Side-chain substitutions in a minibinder against a bacterial acetyltransferase

The target was the [ribosomal protein bS18]-alanine N-acetyltransferase from Comamonas: MLNCQAPAQLLPMAAQWLPAVAAVDAAAQAHPWTQRQFADALTSGYHGAMLVRHGEVLGFFVAMQAVDEVHLLALSVAPQHQGLGHGRCLLHALHEWARQVAAHTLWLEVRSSNARARSLYEGAGFVAVGQRKDYYPVSPGVREAAVLMCKDLCKDLAGGTP

The starting design was an 88-residue helical minibinder: GISIEQFILNMANRLFGGKSKKSEELAKIMKEKLEELAEKYKGLPDEEFKKKVEKELFEFAKEKKEFADEVDEFHMKRFIKQLVKLVR

Predicted structure:
């Protein structure tokens, strides 16, 4: 039996990839970030990572560190590559990065209507801990709630003393 | 890494759901107040320092009606806890 082994590589997001990253987000999201927003995230010191195979961006995430928290700000998988475990792979990479920067918790906010994303995050160990009414735009004059989700990493990180 | 000023701005932007005049103003006044309080209490042990600075930052933020009306107390308290950790 032959196994086909062509795994995607996890690469740091950099400026030359942003047109492709923005295209993936635009294809995957109703309310995508613009390329300029991705560029601004990198210059603001956010962490970006991509799954790349044969020069194609399959998916990505952007996260920011806020001292001992990490906030997932954007995560998308190209529609033609969805349902193949790439979202879980990206969340694993996020978790590993959050441990590397000694974060105690991971945080995200997700549209209340986005059942696919919520299921993905729950499967990765995030739990809903609150919501923000009228947070996300839907259309002019219409907004929807954000579900606030958290994952606790603190079991392996002792509280520090100075 | 990014500067303390940029950390504060990033967190303020998140409180308001994006960059805005209000988020920039909140970042500015909270940074200034944090620095004031950090100097005032610099001689305290870490746990007492954190408790006093957190309390006074929260009281300061509550007095700013333009922010208190748009940011719930849960998110403001989280923001303040992160601010205090920046100055240890």
């Amino acid at each position: 039996m032959l196994n086909c082994q062509a795994p995607a590589q996890l690469l740091p997001m950099a400026a030359q990839w942003l047109p492709a990253v923005a295209a993936v987000d635009a294809a995957a999201q109703a309310h995508p970030w613009t390329q300029r927003q991705f560029a601004d995230a990198l210059t603001s010191g956010y962490h970006g990572a991509m799954l790349v195979r044969h020069g194609e961006v399959l998916g990505f995430f952007v996260a920011m560190q806020a001292v001992d928290e990490v906030h997932l700000l954007a995560l998308s998988v190209a529609p033609q590559h969805q349902g193949l475990g790439h979202g879980r792979c990206l969340l694993h990479a996020l978790h590993e990065w959050a441990r590397q920067v000694a974060a105690h918790t991971l945080w995200l906010e997700v549209r209340s209507s986005n059942a696919r994303a919520r299921s993905l995050y729950e499967g990765a160990g995030f739990v809903a801990v609150g919501q923000r009414k009228d947070y996300y735009p839907v259309s002019p004059g219409v907004r929807e709630a954000a579900v606030l989700m958290c994952k606790d990493l603190c079991k392996d990180l002792a509280g520090g003393t100075p | 890494g990014i500067s303390i000023e940029q950390f504060i701005l990033n967190m303020a932007n998140r409180l308001f759901g994006g960059k805005s005049k209000k988020s920039e103003e909140l970042a500015k006044i909270m940074k200034e107040k944090l620095e004031e309080l950090a100097e005032k209490y610099k001689g305290l042990p870490d746990e007492e320092f954190k408790k006093k600075v957190e309390k006074e930052l929260f009281e300061f933020a509550k007095e700013k009606k333009e922010f208190a009306d748009e940011v719930d107390e849960f998110h403001m308290k989280r923001f303040i806890k992160q601010l205090v950790k920046l100055v240890r």

The site lay mostly on the target's strands, where nonpolar Met64, Ala66, Leu73, Trp107 and Leu148 mixed with polar Gln65, Glu69, His71, Glu109 and Arg132. It also took in target Ser44, on a helix, and the loop residues Gly45, Tyr46, Val67 and Asp68. The binder met this surface mainly with helices 1 and 5.

All structures and outcomes here were computed by prediction, and none was measured in an assay. Each variant was made from the best design so far, called the incumbent, and compared with it.

1. The variant with isoleucine in place of Arg78 and tryptophan in place of Arg88 was predicted to bind worse. Arg78, on helix 5, had formed a salt bridge with target Glu69 and rested against target Trp107, while Arg88, at the chain's end, had no steady partner. The variant could not be placed reliably on the target. Losing the salt bridge was a plausible cause, although the two substitutions were not separated. Neither was kept.

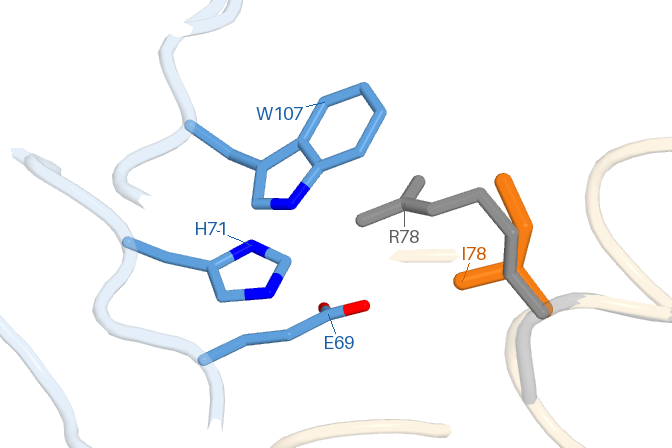
Isoleucine in place of Arg78, laid onto the earlier design's pose, with the old side chain gray, the new one orange and target Glu69, His71 and Trp107 blue. Throughout, dashed lines are the polar contacts of just the one model drawn; the text follows the consensus of the predictions, so the two can differ.

2. Carrying arginine in place of Glu70, the modelled complex appeared about as stable as the incumbent's. The glutamate, on helix 4, had made no lasting contact, and the arginine only grazed target Arg132. Binder Asn10 lost its packing against target Met64. The charge reversal seemed tolerable at this fringe position, and the starting design stayed.

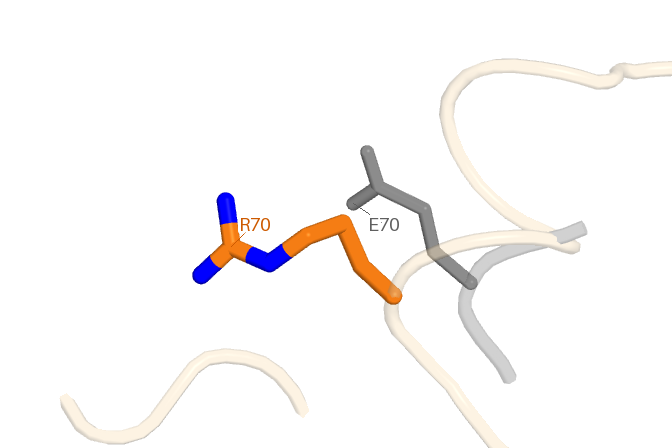
Arginine in place of Glu70, with no target residue near enough to draw.

3. It seemed that histidine in place of Arg14 and tyrosine in place of His75 left predicted affinity far higher. On helix 1, His14 kept the arginine's hydrogen bond and packing with target His71, but lay against target Met64 instead of Leu73. On helix 5, Tyr75 retained the contact with target Arg132 and also reached Leu148. A compact ring at one position and a longer one at the other may have fitted the strands more closely, though neither could be credited alone. Binder Phe7 lost contact with target Ala66, and binder Gln82 its hydrogen bond to target Glu69. Both substitutions were carried forward.

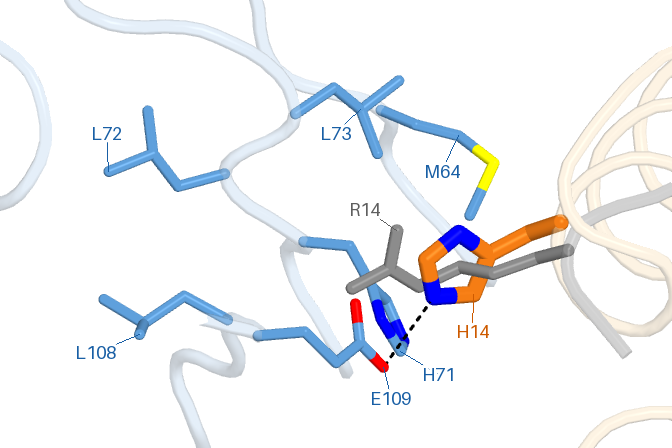
Histidine in place of Arg14, with target Met64, His71, Leu73 and Glu109 among the residues drawn.

4. Judged against the new incumbent, tyrosine in place of Glu70 conferred diminished predicted binding and was dropped. Neither side chain held a steady contact with the target, and binder Phe7 actually gained packing against target Ala66 and Val67. The contacts did not explain the loss.

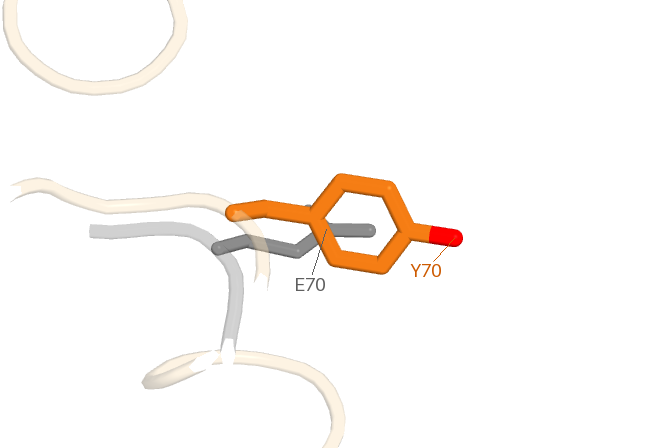
Tyrosine in place of Glu70, with no target residue within drawing range.

5. Glutamate in place of Leu15 probably left the binder holding the target less tightly, by the prediction. Both versions of this helix 1 residue hydrogen-bonded to target Arg132 through the backbone, so the contacts gave no clear reason. Glutamate may have been costly because it brought a charge to a spot suited to a nonpolar side chain. Leu15 stayed.

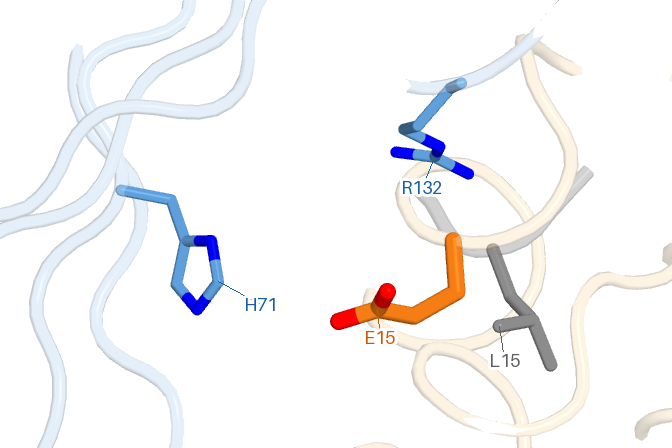
Glutamate in place of Leu15, near target His71 and Arg132.

6. Carrying leucine in place of Ile2 and proline in place of Asp72, the binder was predicted to bind better than the incumbent. Both positions lay in loops. Ile2 had rested on target Gly45, whereas Leu2 only brushed Ser44 and Gly45. Pro72 packed against target Arg132, where the aspartate had found no steady partner, and binder Tyr75 gained a hydrogen bond to target Glu109. Proline restricts the backbone and may have steadied the approach to helix 5, but its effect was not isolated. Both substitutions were adopted.

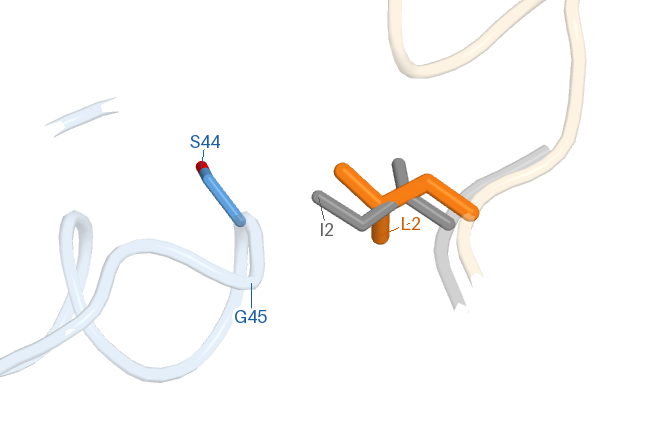
Leucine in place of Ile2, beside target Ser44 and Gly45.

7. The variant with phenylalanine in place of Gln6 and tyrosine in place of Phe74 was computed to bind far worse and was discarded. Gln6, on helix 1, had lightly touched target Ser44, and Phe74, on helix 5, had packed against target Leu148. No dependable binding arrangement emerged for the variant. A hydroxyl added to a nonpolar contact could have been responsible, as could the bulky ring at position 6.

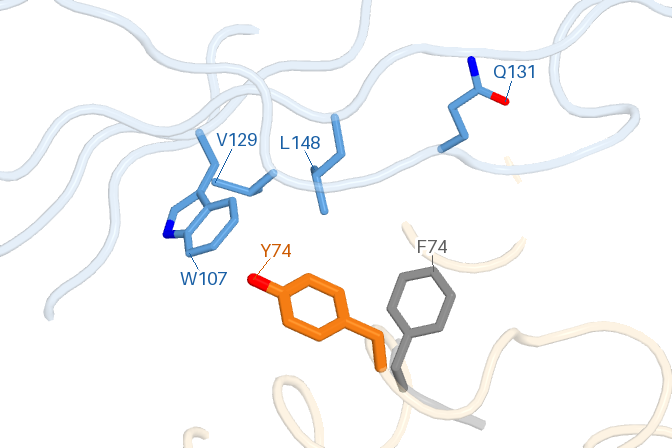
Tyrosine in place of Phe74, with target Trp107, Val129, Gln131 and Leu148.

8. With serine in place of Arg78 and leucine in place of Gln82, the modelled complex appeared far less stable. Arg78 had engaged target Glu69 and Trp107. Gln82, a turn further along helix 5, had hydrogen-bonded to target Asp68 and the backbone of Ala66 while lying against Glu69. The variant's position on the target was uncertain, but serine lacks arginine's reach and charge, and a leucine side chain cannot hydrogen-bond, so either change could have hurt. The incumbent stood.

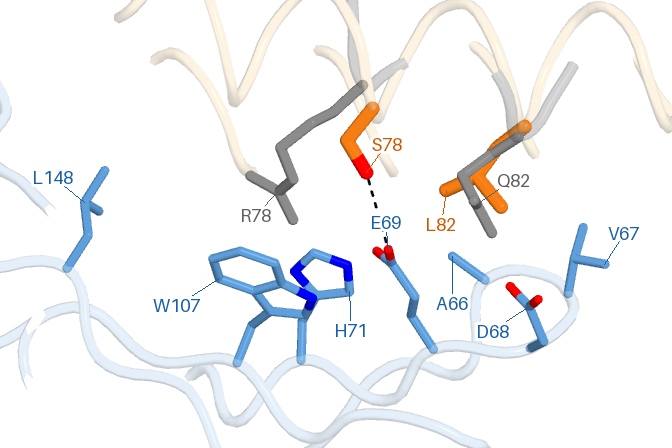
Serine in place of Arg78 and leucine in place of Gln82, with target residues including Ala66, Asp68, Glu69 and Trp107.

9. Asparagine in place of Gln82 and arginine in place of Lys85 seemed to leave predicted affinity far lower. Asn82 hydrogen-bonded to target Glu69 but lost the glutamine's bonds to Ala66 and Asp68. Arg85, also on helix 5, kept the salt bridge to target Asp68 and the packing against Val67, but no longer packed against Asp68. Both substitutions preserved chemical class, which suggested that length and shape mattered along this target loop. Neither was retained.

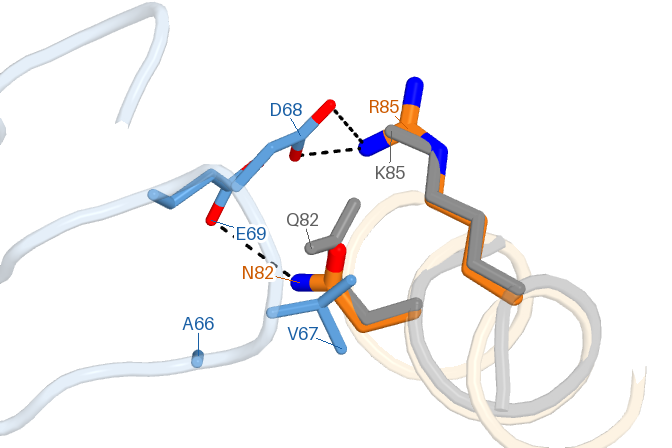
Asparagine in place of Gln82 and arginine in place of Lys85, facing target Ala66, Val67, Asp68 and Glu69.

10. Against the incumbent, tyrosine in place of Leu2 and lysine in place of Glu70 conferred greatly diminished predicted binding. Where leucine had only skimmed the surface, Tyr2 packed against target Gly45 and hydrogen-bonded to the backbone of Gly45 and Tyr46. Binder Phe7, however, lost its contact with target Gln65. Position 70 grazed target Arg132 before and after. New hydrogen bonds thus did not guarantee a gain, and the pair was rejected.

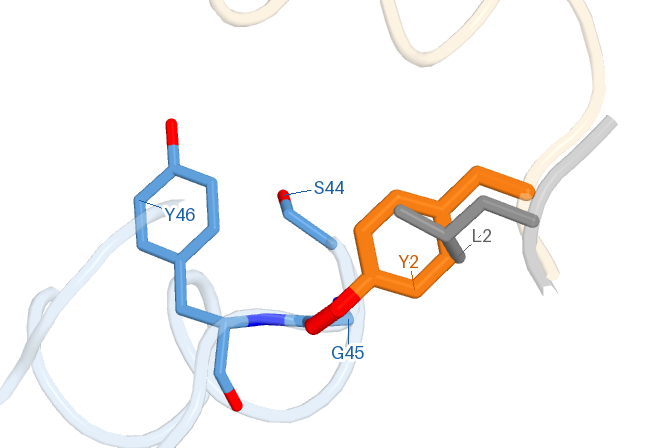
Tyrosine in place of Leu2, with target Ser44, Gly45 and Tyr46.

11. Tyrosine in place of both Leu2 and Phe7 was expected to leave the binder holding on far less tightly. Tyr2 again lay against target Gly45 and bonded to its backbone, while Tyr7, on helix 1, added target Ala66 to the existing Gln65 contact. These added contacts did not account for the decline. Tyr2 was common to this variant and the previous one, making it a suspect, but it was not tested alone. The incumbent was unchanged.

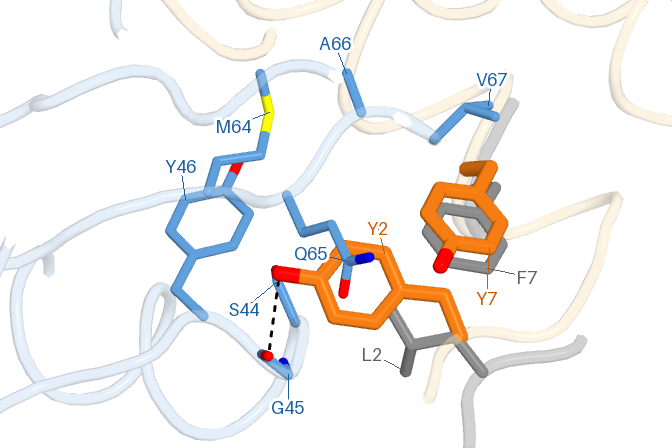
Tyrosine in place of Leu2 and of Phe7, with target residues including Gly45, Tyr46, Gln65 and Ala66.

12. Carrying leucine in place of Phe7, the binder was predicted to bind better. The phenylalanine had packed against target Gln65, which the leucine scarcely reached. Elsewhere, binder Leu2 settled onto target Gly45 and binder Gln82 onto target Val67. A smaller nonpolar side chain may have let the rest of the interface seat more closely. Leu7 joined the incumbent.

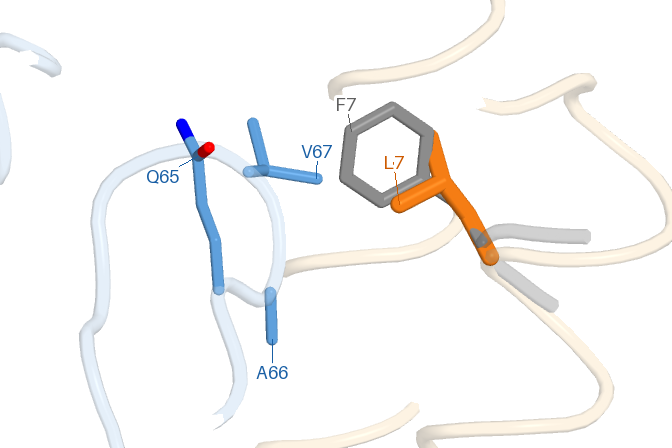
Leucine in place of Phe7, near target Gln65, Ala66 and Val67.

13. The variant with glutamine in place of Arg78 was predicted to bind far worse. Glutamine made only glancing contact with target Glu69, giving up both the salt bridge and the packing against Trp107. Binder His14 and Glu70 also lost hydrogen bonds they had by then formed with target Glu109 and Arg132, respectively. Binder Gln82 shifted its bonding along the target backbone from Ala66 to Val67 and Asp68, and binder Leu7 picked up target Ala66. This single substitution showed the value of Arg78, probably because arginine can pair with an acid while lying against an aromatic ring. Arg78 was retained.

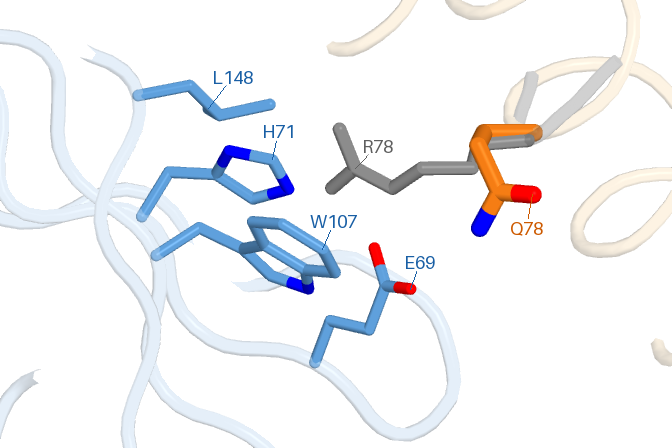
Glutamine in place of Arg78, with target Glu69, His71, Trp107 and Leu148.

14. With glycine in place of Leu2, the modelled complex appeared about as stable as the incumbent's. The packing against target Gly45 vanished with the side chain, which suggested that it had contributed little. The substitution was not taken up.

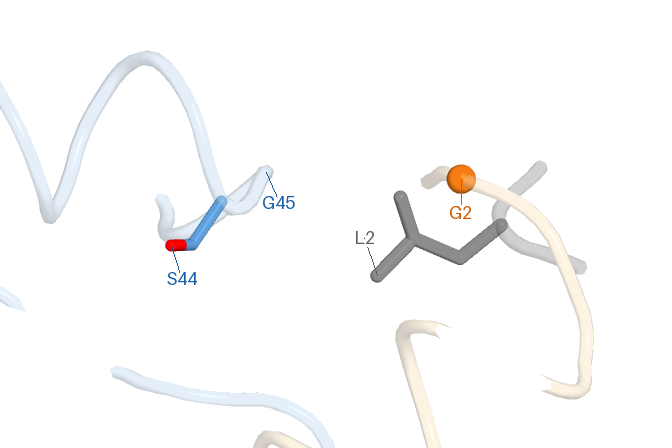
Glycine in place of Leu2, beside target Ser44 and Gly45.

15. Leucine in place of Ile29 seemed to leave predicted affinity about where it was. Neither residue, on helix 2, made steady contact with the target, and exchanging similar nonpolar side chains presumably disturbed the fold little. Ile29 stayed.

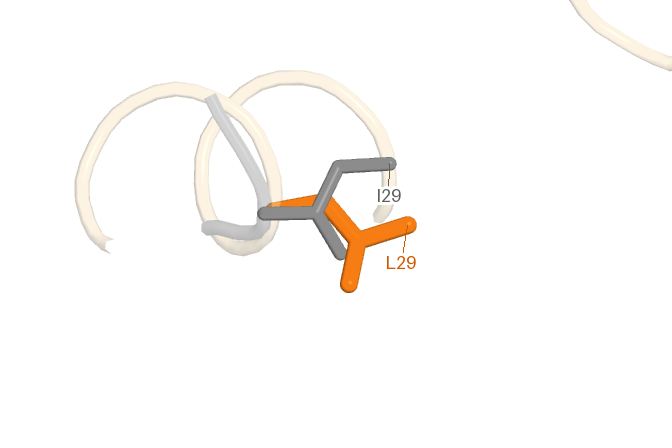
Leucine in place of Ile29, with no target residue close enough to show.

16. Judged against the incumbent, methionine in place of Glu70 and phenylalanine in place of Lys85 conferred much weaker predicted binding. Glu70 had made a backbone hydrogen bond to target Arg132, which Met70 merely brushed. Phe85 still lay against target Val67 but lost the salt bridge and packing with Asp68. Leaving that acid unpaired was a likely cost, though position 70 may have shared the blame. Both substitutions were dropped.

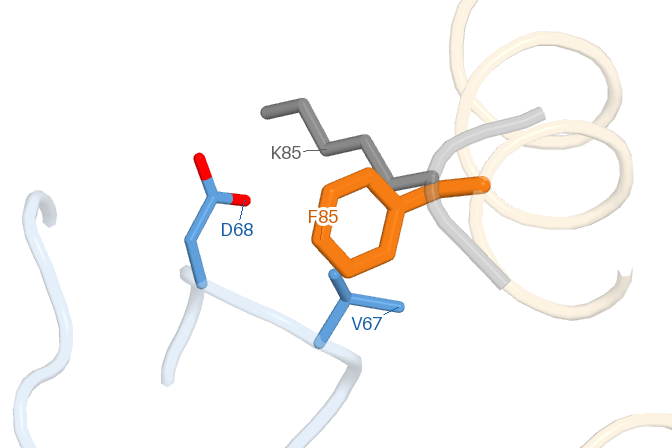
Phenylalanine in place of Lys85, facing target Val67 and Asp68.

17. Tryptophan in place of Asn10 and tyrosine in place of Pro72 probably left the binder attached far less tightly, as modelled. On helix 1, Trp10 kept the packing against target Tyr46 and Met64 and extended to His71 and Leu73, but lost the asparagine's hydrogen bond to the target's Ser44 backbone. Tyr72 gave up the proline's contact with target Arg132. Although binder Leu2, Leu7 and Val71 gained packing, binder Met11 left target Ala66, and binder His14 lost its contact with target Met64 and its hydrogen bond to His71. The large indole may have crowded His14, and removing proline may have loosened the loop. Neither change was kept.

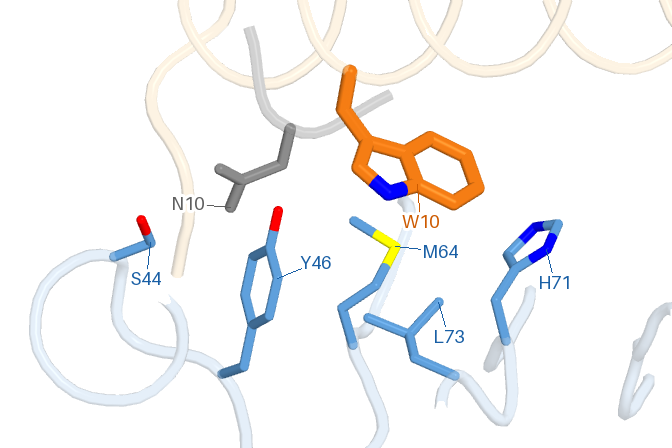
Tryptophan in place of Asn10, with target Ser44, Tyr46, Met64, His71 and Leu73.

18. Carrying aspartate in place of Gln6 and valine in place of His14, the binder was predicted to bind far worse. Asp6 lost a faint contact with target Ser44. His14 had packed against target Met64 and His71 and hydrogen-bonded to His71 and Glu109, whereas valine only skimmed target Met64, His71, Leu73 and Tyr135. Binder Gly17 gained a backbone hydrogen bond to target Tyr135, and binder Gln82 slipped off target Val67. The missing histidine bonds seemed the likelier cause, although valine was not tested alone. The incumbent remained.

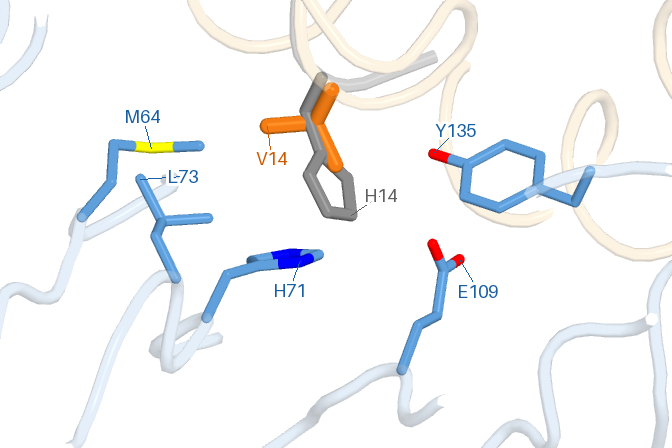
Valine in place of His14, with target Met64, His71, Leu73, Glu109 and Tyr135.

The best design overall carried Leu2, Leu7, His14, Pro72 and Tyr75. Its interface was modelled with confidence, and it was predicted to bind far better than the starting design.

Its sequence was: GLSIEQLILNMANHLFGGKSKKSEELAKIMKEKLEELAEKYKGLPDEEFKKKVEKELFEFAKEKKEFADEVPEFYMKRFIKQLVKLVR

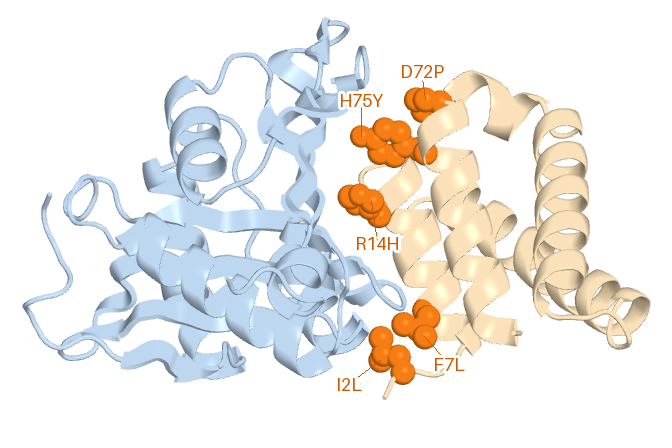
The whole final complex, with the target pale blue, the binder pale orange and the side chains that differ from the start as orange spheres.

Against this target, the predictions favored long polar side chains on binder helix 5: arginine at 78 for target Glu69 and Trp107, glutamine at 82 for the target's Ala66 backbone and Asp68, and lysine at 85 for target Val67 and Asp68. The evidence was firmest for Arg78, since the other two changed only in pairs. Nearby, the favored design set Phe74 against target Trp107 and Leu148, Tyr75 against target Glu109, Arg132 and Leu148, and Pro72 against target Arg132.

On binder helix 1, single substitutions supported leucine at 7 and 15. Paired ones pointed to a small polar asparagine at 10 and a histidine at 14 that could bond to target His71 and Glu109. Position 2 needed no side chain. The predictions argued against shortening or neutralizing the partners of target Asp68 and Glu69, against glutamate at binder position 15, and against tyrosine at 70. More tentatively, they disfavored large aromatics at binder positions 2, 6, 10 and 72, even where those rings added contacts.